User: How can an antibody grip a mostly helical surface where small nonpolar patches lie among charged and polar side chains? The target is a DUF2493 domain-containing protein from Pseudomonadota.

Target: MTIIVCGGRHFSNYSYLHGFLNCLNIIRPITRIRHGNASGADTYADEWARNLGIPREPCPAHWVRYGKAAGPIRNGDMLSMGDVDLVVAFPGGRGTADMVEQAKAAGVGVILA

Starting antibody Fv: VH: QVQLQQSGPELVKPGASVKISCKASGYTFTDSPMNWVKQRPGQGLEWIGRIILKYDFTNYSEKFKGKATLTADKSSSTAYMHLSSLTSVDSAVYFCARGPKGTVGGYYLDYWGQGTSVTVSS VL: DILLTQSPAILSVSPGERVSLSCRASQSVSKFLHWYQQRTNGSPRPLIKYASQLLSGIPSRFSGSGSGTDFTLNINSVESEDIADYFCQQGKGLLLTFGAGTKLELK

Predicted structure:
């Protein structure tokens, strides 16, 4: 399945994130991950996928072009770029909350990790 | 109940400008983006642009850059579209239509205003 | 821009017939394709979101299918109140586009 991973820029529990994704991968194989290319949870998810040879799609926000709308626009783009089976949300702030709200509006399932 | 109430019909001369209003009620105005759509008589729908009220961001269809300007007054829950330098091709019905709660783009339009007729007479 | 091509432009039917309306996208929009009904002098009314999800209050005779580039709106038994213009809309990214529409009329 293709998943989106989100979470806080200061999320620091590397072992928890890797353990969670390992368990999820056993239950339902993850074939591609997408993330916002931020620090914290996004970086750890990218490293997890790289270590396992799972394709990664970093999606940075365009802050100069979109200003304070850049994060939310990038989150919407991650949902519309292609088929997404699941959003996995680790603890985070406003950006994580926005990702979860847009996923629900688009009819994409969400796991709060 | 979500309602979008648009201002009344406009009859204007070529070269003039017009400002159409869309008053929203029944929801938190800043939670949903506001879109504008043009429909000429006997023709289809053309998307003009969107204001993402939560983040104060506006984007336009390329065709309408320089023609339309989208603004809003959050205190009155009212969106506005200003059309400039009007010609006969601008004669149309104009709709406001909102995106779903919590969205910014890439979605459907769940509630529509009743439309505002603009007629540019020679 | 993503172009949406609807066919046929006009479809004449008798009450009770099954109809299928086509919308083709110039590039993949995944499932981000939506359908609207517009009756004469009315505002557009959303029917189907995300290719196949029926909006609340829409009769079950309406259904949608497709993904990627090819999409279909079905009406399994046309009623007189279904006489209207139908159009598709894509919403991938920040830009929205509409198809030119299909006019459904009585024979």
């Amino acid at each position: 399945m293709t998943i989106i991973v989100c979470g806080g820029r200061h999320f620091s529990n590397y072992s928890y994130l890797h353990g969670f994704l390992n368990c999820l991968n056993i239950i339902r194989p993850i074939t591609r991950i997408r993330h916002g290319n931020a620090s914290g949870a996004d970086t750890y998810a990218d490293e997890w996928a790289r270590n396992l040879g799972i394709p990664r799609e970093p999606c940075p926000a365009h802050w100069v072009r979109y200003g304070k709308a850049a994060g939310p626009i990038r989150n919407g783009d991650m949902l519309s770029m292609g088929d997404v089976d699941l959003v996995v949300a680790f603890p985070g702030g406003r950006g994580t909350a926005d990702m979860v709200e847009q996923a629900k509006a688009a009819g994409v399932g969400v796991i709060l990790a | 109940q979500v309602q979008l109430q648009q201002s009344g019909p406009e009859l204007v001369k070529p070269g003039a400008s017009v400002k159409i209003s869309c008053k929203a009620s029944g929801y938190t105005f800043t939670d949903s983006p506001m879109n504008w759509v043009k429909q000429r008589p006997g023709q289809g729908l053309e998307w003009i642009g969107r204001i993402i009220l939560k983040y104060d961001f506006t984007n336009y269809s390329e065709k309408f850059k320089g023609k339309a300007t989208l603004t809003a007054d959050k205190s009155s829950s009212t969106a506005y579209m200003h059309l400039s330098s009007l010609t006969s091709v601008d004669s149309a019905v104009y709709f406001c239509a909102r995106g779903p709660k919590g969205t910014v783009g890439g979605y459907y339009l769940d509630y529509w205003g009743q439309g505002t007729s603009v007629t540019v007479s020679s | 821009d993503i172009l949406l091509t609807q066919s046929p432009a006009i479809l004449s039917v008798s009450p009770g017939e099954r109809v299928s309306l086509s919308c083709r996208a110039s590039q993949s929009v995944s499932k981000f394709l939506h359908w609207y009904q517009q009756r004469t002098n009315g505002s557009p009314r959303p029917l189907i979101k995300y290719a196949s999800q029926l909006l609340s209050g829409i009769p079950s005779r309406f259904s949608g299918s497709g993904s990627g580039t090819d999409f279909t709106l079905n009406i399994n038994s046309v009623e007189s109140e279904d006489i209207a213009d139908y159009f598709c809309q894509q919403g991938k990214g920040l830009l929205l586009t509409f198809g030119a529409g299909t006019k459904l009329e009585l024979k």

Expert: In principle, it must cover those patches while leaving polar groups a partner or access to water. All structures and binding effects here come from computation, not experiment. Residues are numbered sequentially along each chain, not by an antibody scheme.

User: What happens with heavy-chain Tyr107 to Phe, light-chain Phe32 to Gly and light-chain Leu94 to Ile?

Expert: Together they are predicted to boost binding, and the result becomes the working design. In CDR-H3, Tyr107 hydrogen-bonds to target Gln102 and touches Ala105 and Ala106; Phe, lacking the hydroxyl, lies against target Gly76 and Leu79. In CDR-L1, Gly32 trades ring contacts with target Leu79 and Ser80 for a backbone-to-backbone hydrogen bond with Met81. Light-chain Ile94 still meets target Tyr66 and Ile73.

Elsewhere, heavy-chain Lys54 and Tyr55 gain bonds to target Glu101 and Asp98 respectively, while a salt bridge to target Lys68 and a hydrogen bond to Ala105 disappear. No single change can take the credit.

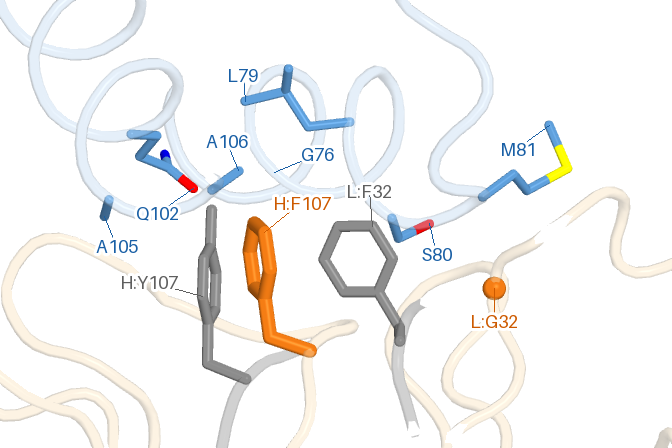
Heavy-chain Tyr107 to Phe and light-chain Phe32 to Gly, with old side chains gray, new ones orange, and target residues including Leu79, Met81 and Gln102 blue. Here and below, any dashes link polar atoms that lie close in one sampled model; the text counts only contacts that most of the models share.

User: What about heavy-chain Tyr55 to His with light-chain Gly32 to Ile?

Expert: This pair is predicted to diminish binding sharply and is dropped. His55 in CDR-H2 still covers target Ala69 and Pro72 but loses the hydrogen bond to Asp98, perhaps through shorter reach. Light-chain Ile32 touches target Ser80 and gives up the backbone bond to Met81. Either loss could matter.

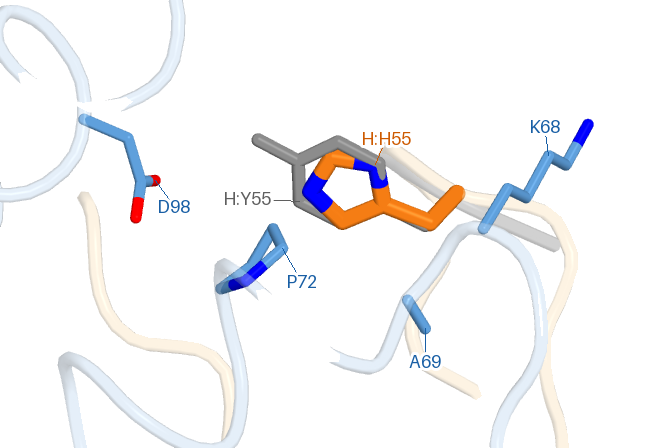
Heavy-chain Tyr55 to His, with target Ala69, Pro72 and Asp98.

User: And heavy-chain Thr103 to Ile?

Expert: Predicted binding stays about level, so Thr remains. This CDR-H3 residue goes from grazing target Gln102 and Ala105 to resting against Ala105 and Ala106. The heavy chain's bonds to target Glu101 and Asp98 vanish, possibly cancelling the nonpolar gain.

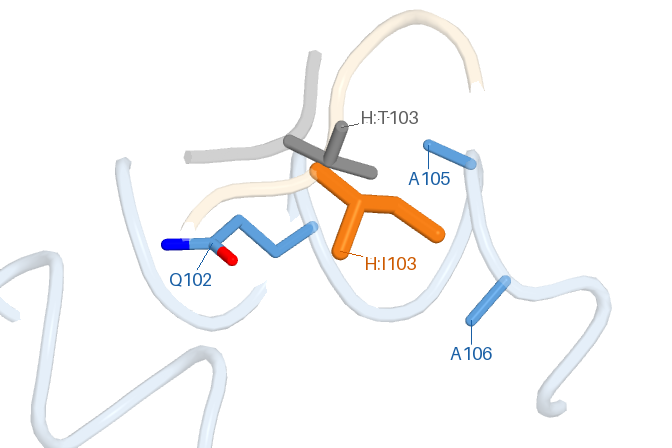
Heavy-chain Thr103 to Ile, with target Gln102, Ala105 and Ala106.

User: Next door, what does heavy-chain Gly102 to Ser do?

Expert: It makes little difference to predicted binding and is not kept. Gly skims target Glu101, Gln102 and Ala105, whereas Ser sits against Glu101. There seems to be room for a small side chain, but little reward.

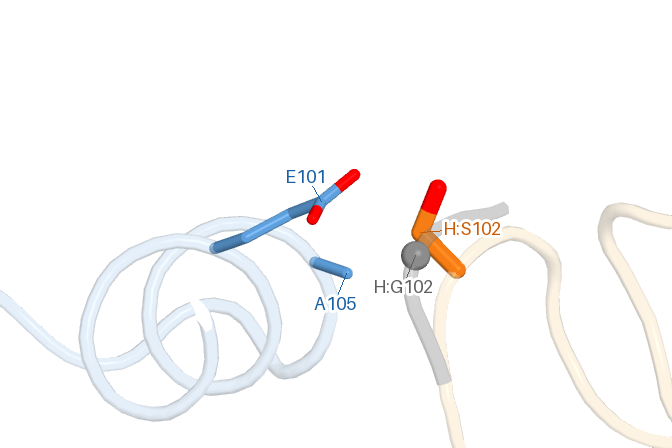
Heavy-chain Gly102 to Ser, with target Glu101 and Ala105.

User: How does a round with light-chain Val29 to Ile and Tyr50 to Phe go?

Expert: It is predicted to boost binding, and both changes enter the working design. Position 29 only brushes target Met81 either way. Phe50 in CDR-L2 keeps the contact with target Gly82 and adds Ser80, so shedding the hydroxyl may let the ring settle better, though neither change is isolated here. The gain comes despite heavy-chain Tyr55 losing its bond to target Asp98.

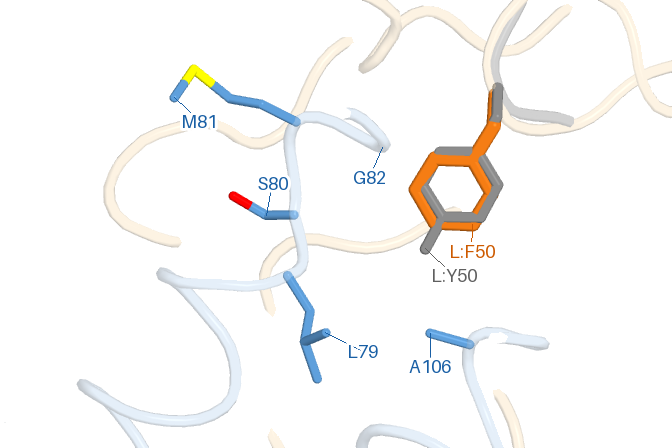
Light-chain Tyr50 to Phe, with target Ser80, Gly82 and Ala106.

User: Suppose heavy-chain Tyr55 to Phe, heavy-chain Phe107 to Ile and light-chain Ser30 to Ile come together?

Expert: That combination is predicted to diminish binding and is set aside. Heavy-chain Phe107 contacts target Gly76, Leu79 and Ala106, whereas Ile merely grazes Ser80. Light-chain Ile30 stays against target Met81 and Asp83 but cannot make serine's hydrogen bond to Asp83. Heavy-chain Phe55 preserves the contacts with target Ala69 and Pro72, making the other two changes likelier causes.

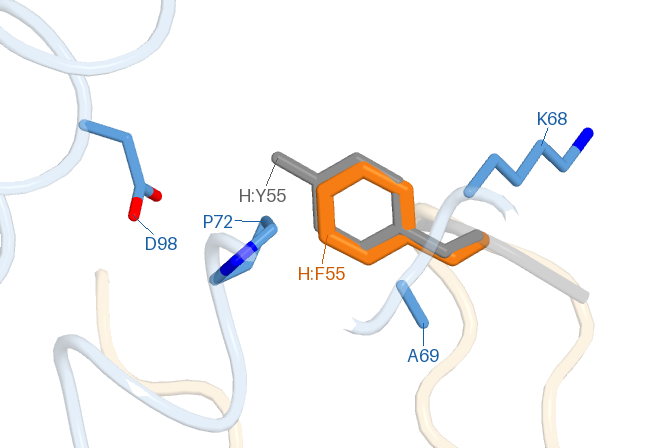
Heavy-chain Tyr55 to Phe, with target Ala69, Pro72 and Asp98.

User: What of heavy-chain Thr103 to Ser?

Expert: Ser is predicted to boost binding and is carried forward. Both residues only skim target Gln102 and Ala105, so their own contacts do not explain it. Heavy-chain Tyr55 regains its bond to target Asp98, while heavy-chain Val104 and Phe107 pick up target Gln102 and Ser80 respectively. Removing a methyl group may let the loop seat differently.

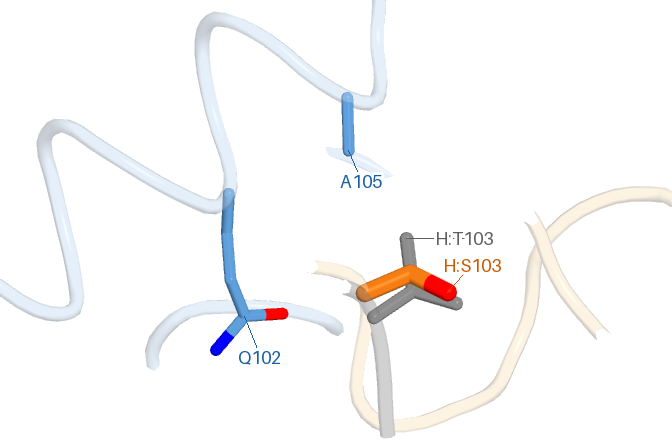
Heavy-chain Thr103 to Ser, with target Gln102 and Ala105.

User: How does light-chain Gly91 to Glu fare?

Expert: Binding is predicted to be essentially unchanged, and Gly stays. In CDR-L3, Gly lightly touches target Asp77 and Ser80; Glu brushes only Ser80 and finds no charged partner. Nearby, light-chain Phe50 gains contact with target Ser80, while light-chain Ser30 loses its bond to target Asp83.

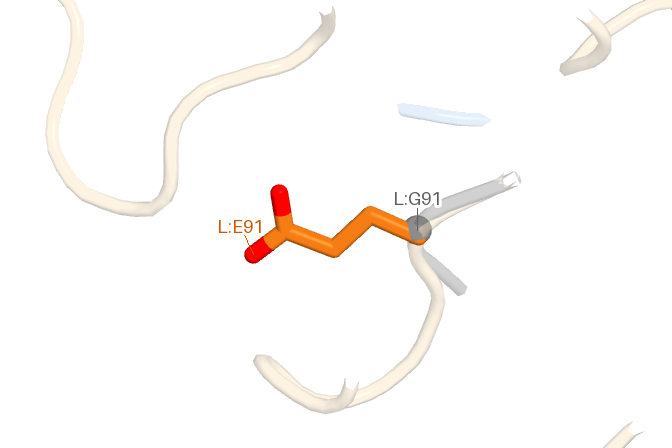
Light-chain Gly91 to Glu, with no target residue close enough to draw.

User: And heavy-chain Phe57 to Leu with light-chain Phe50 to Ile?

Expert: These are predicted to diminish binding greatly, so both rings stay. Leu57 in CDR-H2 holds target Tyr66 and Ile73 but loses Ala69. Light-chain Ile50 holds target Gly82 but loses Ala106. Broad aromatic faces probably span these patches better than branched side chains, though each change's share is unknown.

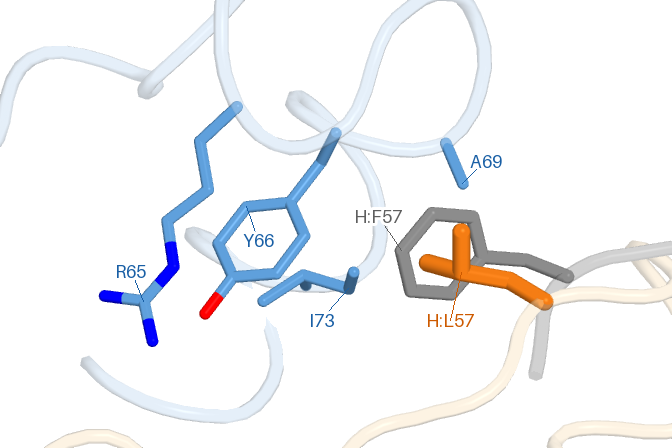
Heavy-chain Phe57 to Leu, with target Tyr66, Ala69 and Ile73.

User: What follows from heavy-chain Lys101 to Arg?

Expert: No appreciable shift in binding is predicted, and the working design keeps Lys. Both positive side chains barely reach target Ala105 from CDR-H3, and neither forms a salt bridge with the target.

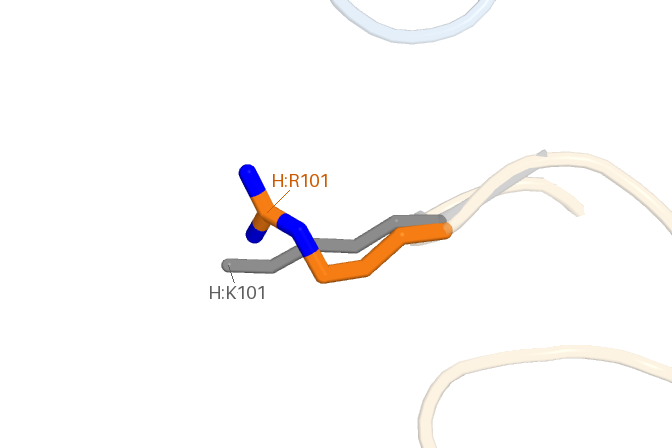
Heavy-chain Lys101 to Arg, with no target residue near enough to show.

User: What about heavy-chain Pro100 to Ile plus light-chain Gly32 to Ala?

Expert: The pair is predicted to diminish binding severely and is discarded. Heavy-chain position 100 loses its faint touch on target Ala105, light-chain position 32 loses its backbone bond to target Met81, and the antibody sits differently on the target. Proline restricts a backbone and glycine frees it, so either replacement could reshape a loop.

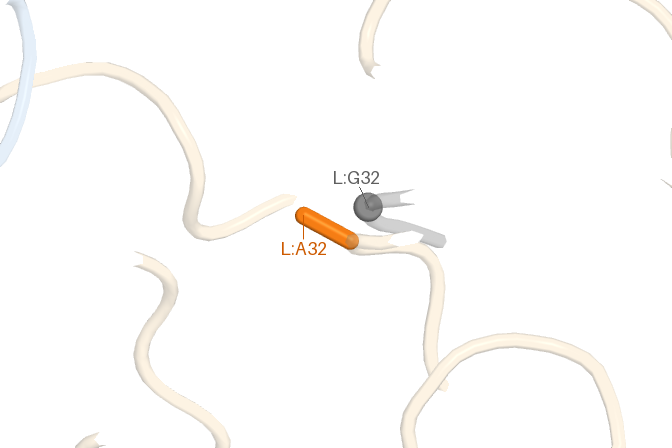
Light-chain Gly32 to Ala, with the old binder laid onto the new pose and no target residue close enough to draw.

User: Take heavy-chain Phe57 to Val, heavy-chain Ser103 to His and light-chain Ile29 to Phe. What results?

Expert: This round is predicted to diminish binding steeply, and nothing is kept. Heavy-chain Val57 retains target Ala69 but loses Tyr66 and Ile73, a plausible cause. Heavy-chain His103 makes fuller contact than Ser, including a hydrogen bond to the backbone of target Ala106, yet the bond to target Asp98 is lost elsewhere. Light-chain Phe29 remains marginal beside target Met81.

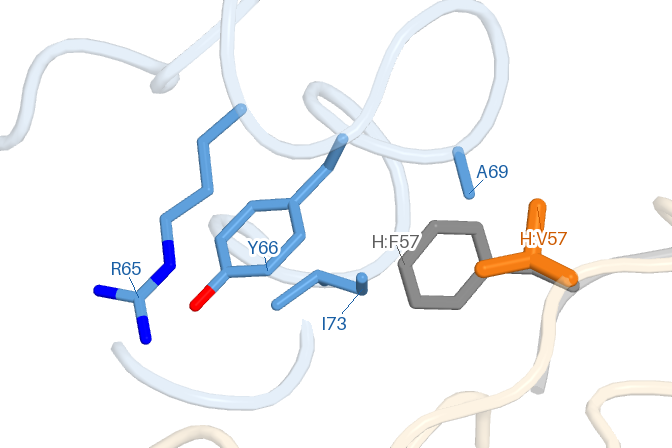
Heavy-chain Phe57 to Val, with target Tyr66, Ala69 and Ile73.

User: How about heavy-chain Lys54 to Pro with light-chain Phe50 to Tyr?

Expert: They are predicted to diminish binding markedly, leaving the working design as it is. Pro54 removes the salt bridge to target Glu101 and may distort CDR-H2, where neighbouring Tyr55 loses its bond to target Asp98. Light-chain Tyr50 meets target Gly82 and Ala106 just as Phe does. That points toward the proline, without clearing the hydroxyl.

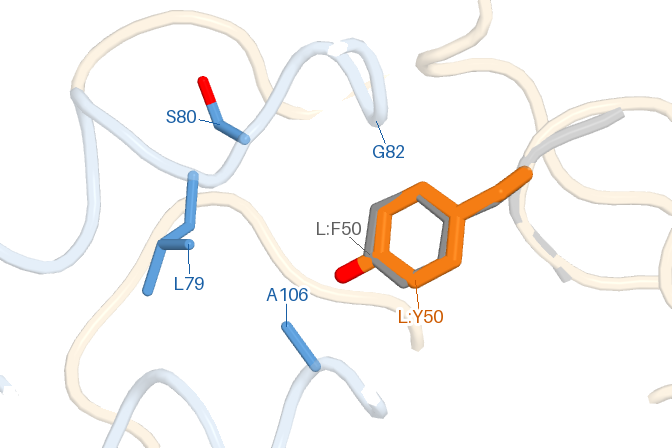
Light-chain Phe50 to Tyr, with target Ser80, Gly82 and Ala106.

User: And heavy-chain Lys101 to Val with light-chain Ile29 to Val?

Expert: Predicted binding holds about steady, and neither is adopted. Before and after, heavy-chain position 101 only grazes target Ala105, as light-chain position 29 does target Met81. This suggests that light-chain Phe50 supplies most of the earlier gain shared with Ile29.

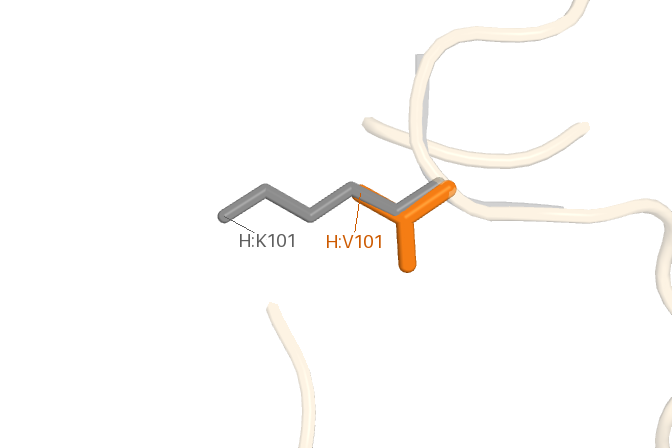
Heavy-chain Lys101 to Val, with no target residue near enough to show.

User: Which design comes out best overall?

Expert: The working design, whose changes together are predicted to boost binding greatly over the start. It carries heavy-chain Thr103 to Ser and Tyr107 to Phe, plus light-chain Val29 to Ile, Phe32 to Gly, Tyr50 to Phe and Leu94 to Ile. Its interface is modelled with confidence.

Final design: VH: QVQLQQSGPELVKPGASVKISCKASGYTFTDSPMNWVKQRPGQGLEWIGRIILKYDFTNYSEKFKGKATLTADKSSSTAYMHLSSLTSVDSAVYFCARGPKGSVGGFYLDYWGQGTSVTVSS VL: DILLTQSPAILSVSPGERVSLSCRASQSISKGLHWYQQRTNGSPRPLIKFASQLLSGIPSRFSGSGSGTDFTLNINSVESEDIADYFCQQGKGILLTFGAGTKLELK

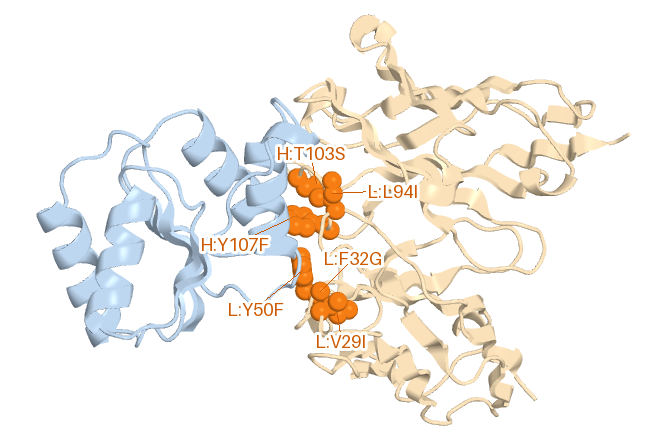
The whole final complex, target pale blue and binder pale orange, with side chains that differ from the start as orange spheres.

User: What does this target want from a binder?

Expert: The predictions favor aromatic rings over its nonpolar patches: heavy-chain Phe57 on target Tyr66, Ala69 and Ile73; heavy-chain Tyr55 on target Ala69 and Pro72; heavy-chain Phe107 on target Leu79, Ala105 and Ala106; and light-chain Phe50 on target Gly82 and Ala106.

Around these, they favor partners for the target's acids, with heavy-chain Lys54 at target Glu101 and, less consistently, hydroxyls from heavy-chain Tyr55 and light-chain Ser30 at target Asp98 and Asp83. Small residues also suit: Ser at heavy-chain 103, and Gly at light-chain 32, whose backbone pairs with target Met81.

They argue against swapping the rings for branched side chains, enlarging light-chain Gly32 or putting proline at heavy-chain 54, although that evidence comes from combined changes.